# Designing a minibinder for a Protochlamydia acyltransferase domain protein

The target is a phospholipid/glycerol acyltransferase domain-containing protein from Protochlamydia.

Target sequence: MNPLYRFSNFILRLGFRFFYHFRLFGKENLPTGKSILAPNHTSLMDPPLMMRTTWPEEVHFLAHTHLFTFFSKTLLKAFNAHPTKDLHSFRVLQQLLCQDKKVVIFPEGGISRTGELIPFHTGLARLALRTRSPIIPTYISGTFQAWPRTHSFPSFGHPIVCVFGKPIAIEPFLKSNAKEASQELTTVVRHKIEALKQWSDNGCIGNIPS

Starting binder: SIYDKITPEDRAEAREIFIKIFKVYIKIIEVRDKLLNGDSDDKEKLEKELARLLRKFARLVREFARVVRR

The two are predicted to dock like this:
């Protein structure tokens, strides 16, 4: 494990523990190693939250090169943020998956400005099929209220929920036309995340939707 | 949550201390990066600065813990 990632994760665990009402569900659904975590995206807090929730396993992200003009290269490297000019180009993440690493891809392709789910791109599904990687549908609640895109600083005291759904196996999709398989898998990922959202909105009661 | 168990005044103080902790953390990362990737001309100076920052970090974490336990 990168020592800077470990140190950074300690800071994140401290912050989330003392400044938010944080609840984590479905950690048992995470396989060891190669997998794609697919959370919704409403806040700059979402990558740090994913680092916190997956501890002690490392996760890796893409970050647009614009963020490297605002944040130091050393800080972004400590967060396993890989620079790219194109957030839809997954060559670096493909290499990491082939090395049995865990990656996070936001299927929305950007931060929702309203806090609601926006349309999903098919690139995540295409990568999962190419690398034969399971997809972990993930729902994050509360980070929009804590730090929406329109605010320079986060506010504290908000309830935050992260829920991992059951892994989506990609094997049922391998026999379809590649474009159709990617579209079908994207629809399944969307459906699973919507079910997690409803479960979270209803108070996190009962079994996590499968 | 520990957040709900402390007064609003103590929450504000804890926030200020955490901001200082984060600033020191950034400096620690930057100094360590210079030690690993830079020329050795300033190595002793950078090692002394890193030790100073680590001591400051430890003091701030203890101060933070004291405030949130009130």
């Amino acid at each position: 494990m990168n020592p800077l990632y470990r140190f950074s994760n300690f800071i994140l665990r401290l912050g989330f523990r003392f400044f938010y009402h944080f609840r984590l569900f479905g950690k048992e659904n995470l396989p060891t190693g190669k997998s794609i975590l697919a959370p919704n995206h409403t806040s700059l807090m979402d990558p740090p939250l994913m680092m916190r929730t997956t501890w002690p396993e490392e996760v890796h992200f893409l970050a647009h090169t614009h963020l490297f003009t605002f944040f130091s290269k050393t800080l972004l490297k400590a967060f396993n943020a890989h620079p790219t000019k194109d957030l839809h180009s997954f060559r670096v993440l493909q290499q990491l998956l082939c090395q049995d690493k865990k990656v996070v891809i936001f299927p929305e392709g950007g931060i929702s400005r309203t806090g609601e789910l926006i349309p999903f791109h098919t690139g995540l599904a295409r990568l999962a099929l190419r690398t034969r990687s399971p997809i972990i549908p993930t729902y994050i609640s509360g980070t929009f209220q804590a730090w929406p895109r329109t605010h320079s600083f986060p506010s504290f005291g908000h309830p935050i929920v992260c829920v991992f759904g059951k892994p989506i196996a990609i094997e049922p999709f391998l026999k379809s036309n590649a474009k159709e398989a990617s579209q079908e898998l994207t629809t399944v990922v969307r459906h699973k995340i919507e079910a997690l959202k409803q479960w979270s909105d209803n108070g996190c009661i009962g079994n996590i939707p499968s | 949550s520990i957040y709900d168990k402390i007064t609003p005044e103590d929450r504000a103080e804890a926030r200020e201390i955490f901001i200082k902790i984060f600033k020191v953390y950034i400096k620690i990362i930057e100094v360590r990066d210079k030690l690993l990737n830079g020329d050795s001309d300033d190595k002793e100076k950078l090692e002394k600065e890193l030790a100073r920052l680590l001591r400051k970090f430890a003091r701030l974490v203890r101060e933070f813990a004291r405030v949130v336990r009130r």

None of these binders has been made or tested, so every structure and outcome is computed rather than measured.

## The binder's two helices

Does changing the binder's I to Y at position 29 and F to S at position 57 impair binding?

Result: Yes, predicted binding is impaired, and the starting design remains the running best. Binder I29 rests against target L4 and T74, and binder F57 against target F7, F10 and I11. The mutant cannot be placed reliably. Serine probably leaves a hydrophobic patch uncovered, though the bulkier tyrosine may also matter.

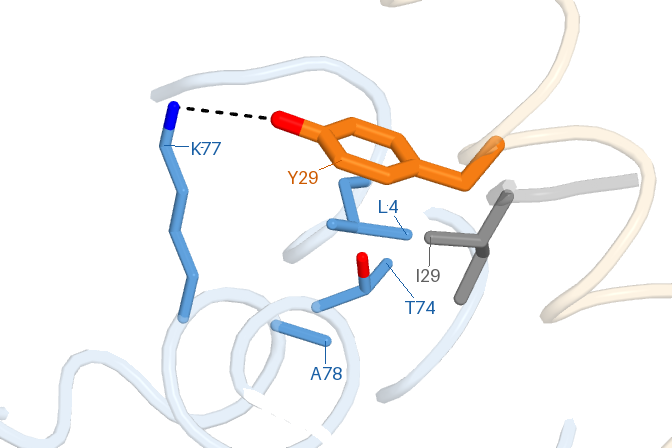
I to Y at position 29, with the old side chain gray, the new one orange, and target L4, T74, K77 and A78 blue. The close-ups each come from a single predicted structure, whose polar contacts are dashed; the description keeps to bonds found in a majority of the models.

Do A to L at position 14 and F to Y at position 64 weaken or strengthen binding?

Result: Neither; predicted binding is about steady, and the edits are dropped. Binder position 14 only grazes the target with either side chain. At position 64, tyrosine keeps the contact with target F18 and trades target F19 for L14. Gains and losses elsewhere may offset each other.

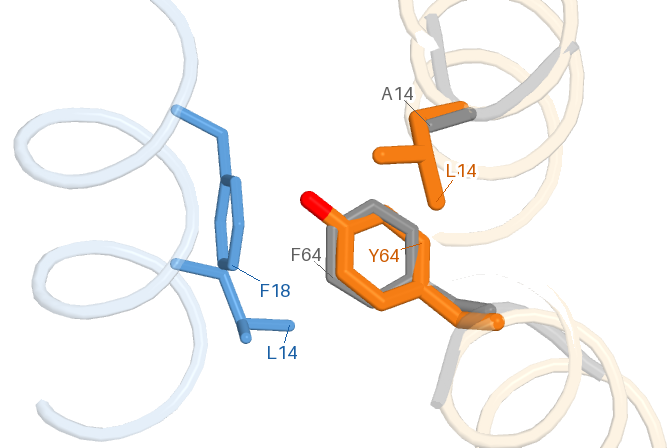
A to L at position 14 and F to Y at position 64 near target L14 and F18, with the old binder overlaid on the new pose.

With A to P at position 14 and I to H at position 21, is binding tightened or loosened?

Result: Loosened, by the look of the prediction, so the running best stands. Both original residues only skim the target, and the mutant's position is uncertain. Proline may disrupt the first helix, while histidine may be too polar beside target I11.

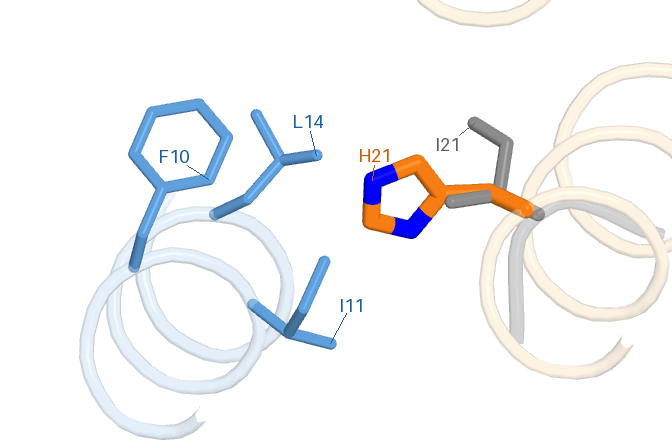
I to H at position 21 near target F10, I11 and L14, with the mutant overlaid on the earlier pose.

## The N-terminal loop and the helical face

Will I to D at position 2 and R to S at position 15 let the binder engage the target more strongly?

Result: Yes, more strongly in the model, and both edits carry forward. Aspartate keeps isoleucine's contact with target F18, while serine gives up target F156 and only brushes F19. Binder S1 and Y3 gain hydrogen bonds to the backbone of target F18, suggesting a better seated loop, though neither edit can be credited alone.

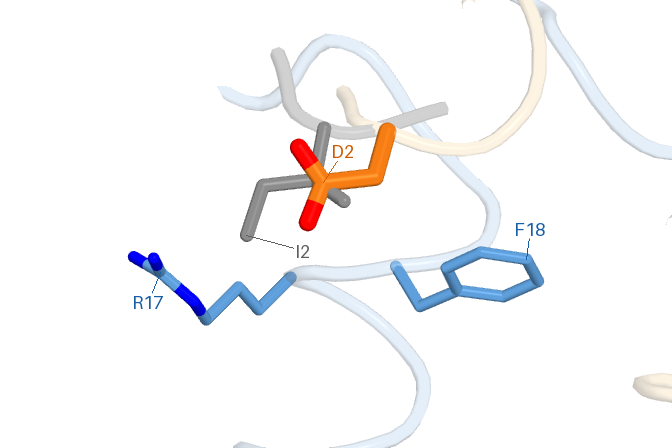
I to D at position 2, beside target R17 and F18.

In which direction do D to S at position 4 and Y to S at position 25 push binding?

Result: Downward, as computed, and neither is kept. Binder D4 hydrogen-bonds to target H21. Binder Y25 hydrogen-bonds to target S8 and lies against F7, I11 and L75. No dependable complex emerges for the mutant, but serine is probably too small to replace that ring.

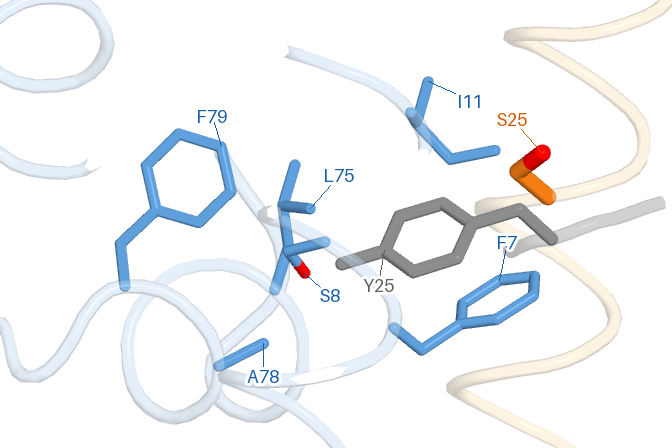
Y to S at position 25, among target F7, S8, I11 and L75.

Is the mutant with Y to V at position 3 and I to Y at position 26 predicted to improve on the running best?

Result: No, it is a large step backward and is discarded. Binder Y3 contacts target F18, F19 and F156, and binder I26 meets target L75. The new contacts are uncertain. Valine may cover the aromatic cluster poorly, or tyrosine may crowd target L75.

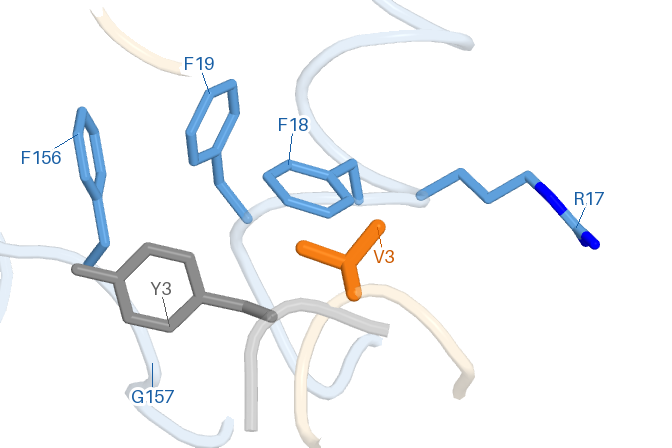
Y to V at position 3 near target F18, F19 and F156, with the mutant overlaid on the earlier pose.

Do I to L at position 29 and F to Y at position 64 impair binding?

Result: Yes, modelled binding is impaired, and the running best stays. Binder I29 touches target L4, T74 and L75, while binder F64 touches target L14 and F18. Both edits are conservative, yet the mutant has no trustworthy placement, so contacts do not explain the loss.

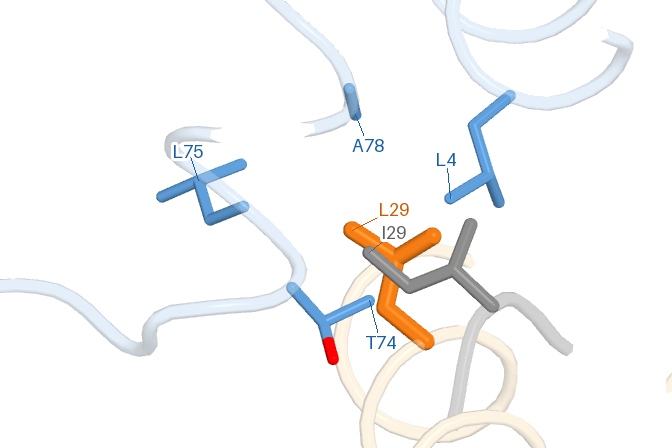
I to L at position 29, near target L4, T74 and L75.

Do Y to V at position 3 and F to L at position 18 weaken or strengthen binding?

Result: They weaken predicted binding and are set aside. Binder F18 lies over target L14, G15 and F19, the last of which binder Y3 also touches. How the mutant sits is unclear, but smaller aliphatic side chains probably fill this region less well than the rings.

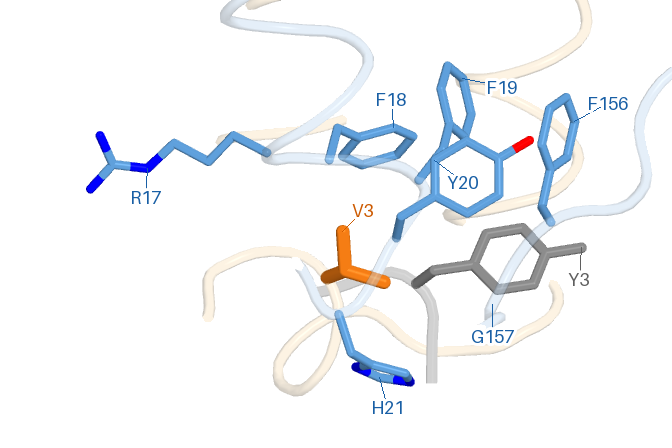
Y to V at position 3, near target F18, F19, H21 and F156.

## Position 15 and the hydrophobic face

With S to L at position 15 and Y to I at position 25, is binding tightened or loosened?

Result: Loosened, going by the model, so neither edit stays. Binder S15 makes little contact, whereas binder Y25 has a ring and a hydrogen bond to target S8 that isoleucine cannot reproduce. That loss is a plausible cause, although the mutant's own contacts are unresolved.

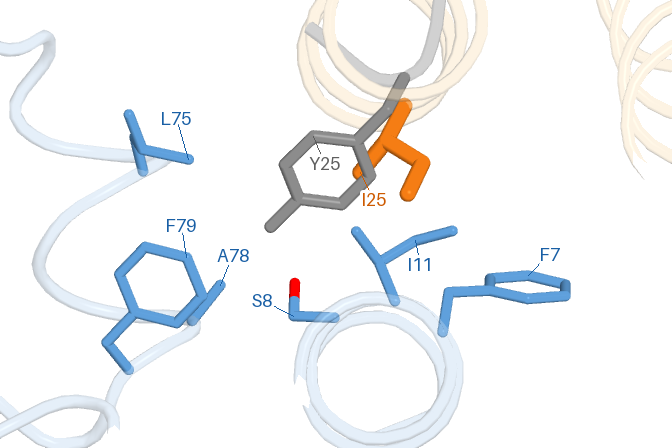
Y to I at position 25, among target F7, S8, I11 and L75.

Will S to R at position 15 and F to Y at position 18 let the binder engage the target more strongly?

Result: Yes, far more strongly as predicted, and this becomes the running best. The restored arginine lies against target F19 and F156. Tyrosine keeps phenylalanine's contacts and adds target I11, hydrogen-bonding to its backbone. The binder's loop loses its hydrogen bonds to target F18 but gains contacts with R17 and H21. Arginine's reach and tyrosine's hydroxyl may both contribute.

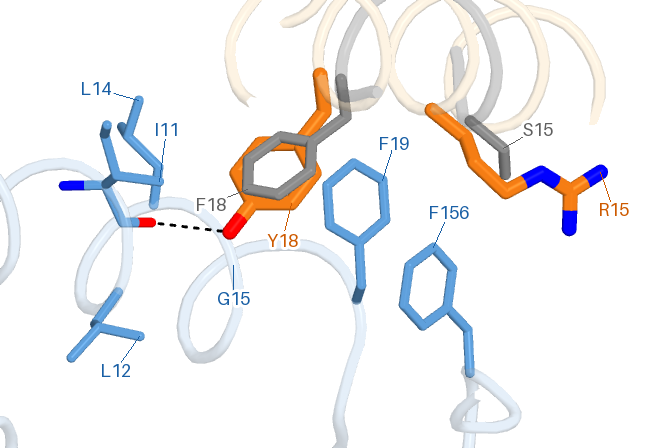
S to R at position 15 and F to Y at position 18, with target I11, G15, F19 and F156.

In which direction do R to Y at position 15 and I to P at position 21 push binding?

Result: Sharply downward in the prediction, and both are dropped. The edits replace the arginine against target F19 and F156 and an isoleucine that grazes target I11. The mutant finds no convincing placement. Proline lacks a backbone amide hydrogen and may distort the helix between binder Y18 and Y25.

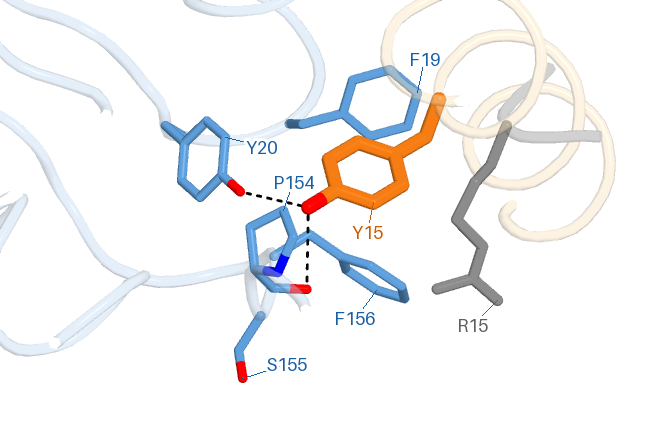
R to Y at position 15, near target F19, Y20 and F156.

Is the mutant with R to Q at position 15 and V to I at position 68 predicted to improve on the running best?

Result: No, it is a large step backward and is not kept. Glutamine still meets target F19 and F156, and isoleucine still meets target F18. Binder D2, Y3 and R11 lose contact with target R17, Y20 and F19 respectively, but these shifts do not clearly explain so large a fall.

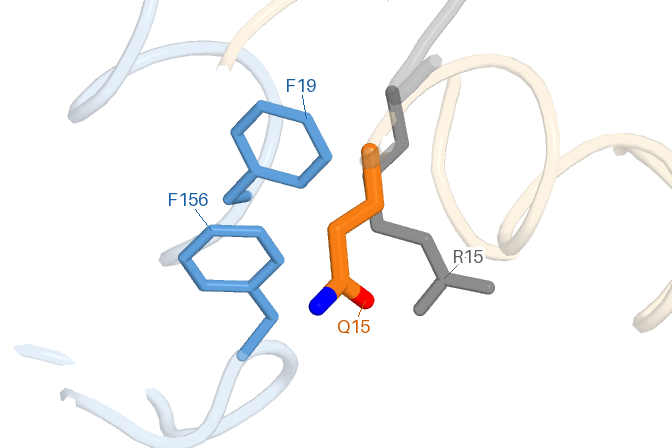
R to Q at position 15, beside target F19 and F156.

Do F to V at position 22 and F to Y at position 64 impair binding?

Result: Yes, computed binding is impaired, and the running best holds. Either residue at position 22 only skims target I11. Binder Y64 keeps phenylalanine's contacts and adds a hydrogen bond to the backbone of target L14, while binder I26 loses target L75. An extra hydrogen bond does not guarantee a better design.

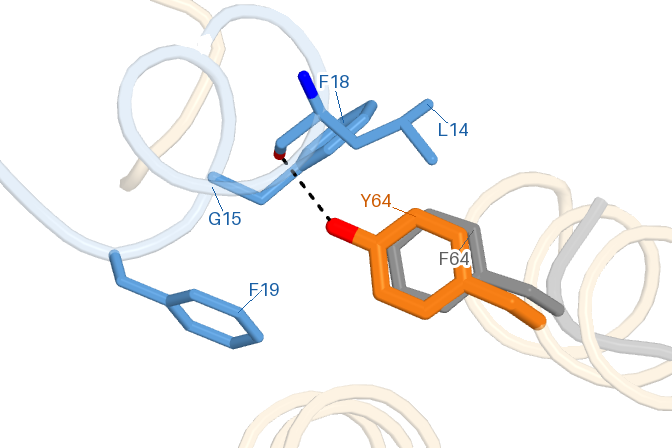
F to Y at position 64, near target L14, F18 and F19.

## The first helix and target T74

Do R to K at position 15 and D to G at position 33 weaken or strengthen binding?

Result: Neither; expected binding is roughly steady, and the running best is unchanged. Lysine, long and positive like arginine, preserves the contacts with target F19 and F156. Glycine gives up most of aspartate's contact with target T74, with little apparent cost in this pairing.

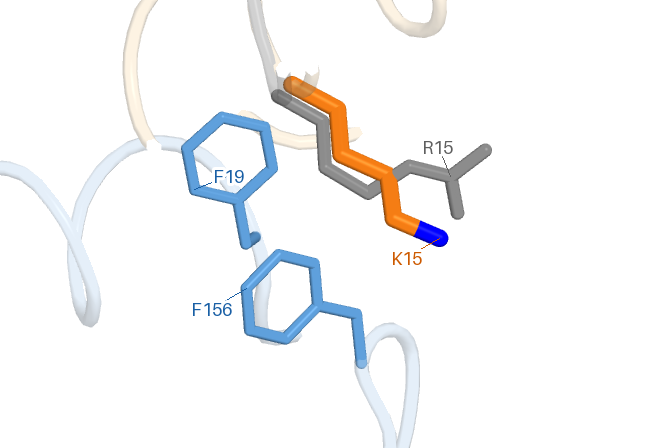
R to K at position 15, beside target F19 and F156.

With R to L at position 32 and D to E at position 33, is binding tightened or loosened?

Result: Tightened, according to the prediction, and both edits are kept. Arginine rests on target L4, whereas leucine only brushes L4 and T74. Glutamate adds a hydrogen bond to target T74, perhaps through its longer reach. Binder S1 and Y3 also gain hydrogen bonds to the backbone of target F22 and R17, so the benefit may not be purely local.

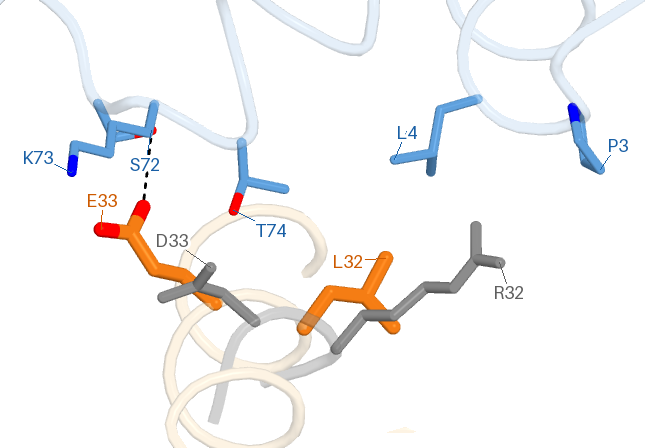
R to L at position 32 and D to E at position 33, near target L4, K73 and T74.

## The whole interface

This last mutant is the overall best, predicted to be far better than the start. It carries I to D at position 2, F to Y at position 18, R to L at position 32 and D to E at position 33.

Final binder: SDYDKITPEDRAEAREIYIKIFKVYIKIIEVLEKLLNGDSDDKEKLEKELARLLRKFARLVREFARVVRR

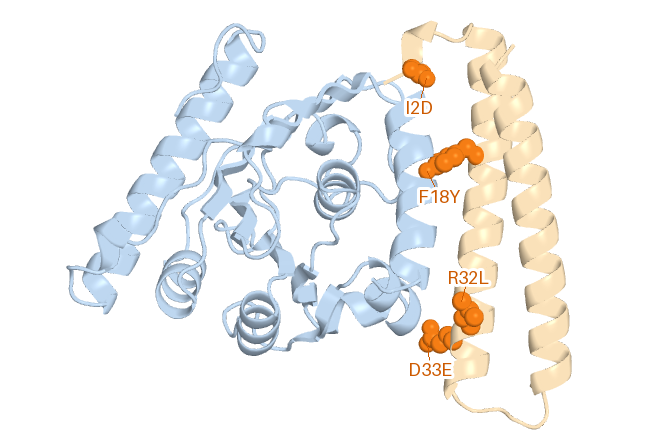
The final complex, with the target pale blue, the binder pale orange and side chains that differ from the start as orange spheres.

The predictions favor an aromatic binder face along the target's hydrophobic stretch from F7 to F19. Binder Y18 and Y25 combine ring packing with hydrogen bonds, supported by hydrophobic I28, I29, F57, F64 and V68. At position 15, long, positive arginine or lysine reaches target F19 and F156, although serine also appears in an improved mutant.

At the edges, the predictions favor polar partners: binder D2 forming a salt bridge with target R17, binder D4 hydrogen-bonding to target H21, and binder E33, introduced with L32, hydrogen-bonding to target T74. Binder Y3 adds an aromatic anchor in the loop.

Because the edits come in pairs, blame is tentative. Still, the predictions argue against proline in the first helix and against replacing the rings at binder positions 3, 18, 25 and 57 with smaller side chains. They favor keeping phenylalanine at position 64, where no mutant carrying tyrosine improves on the running best.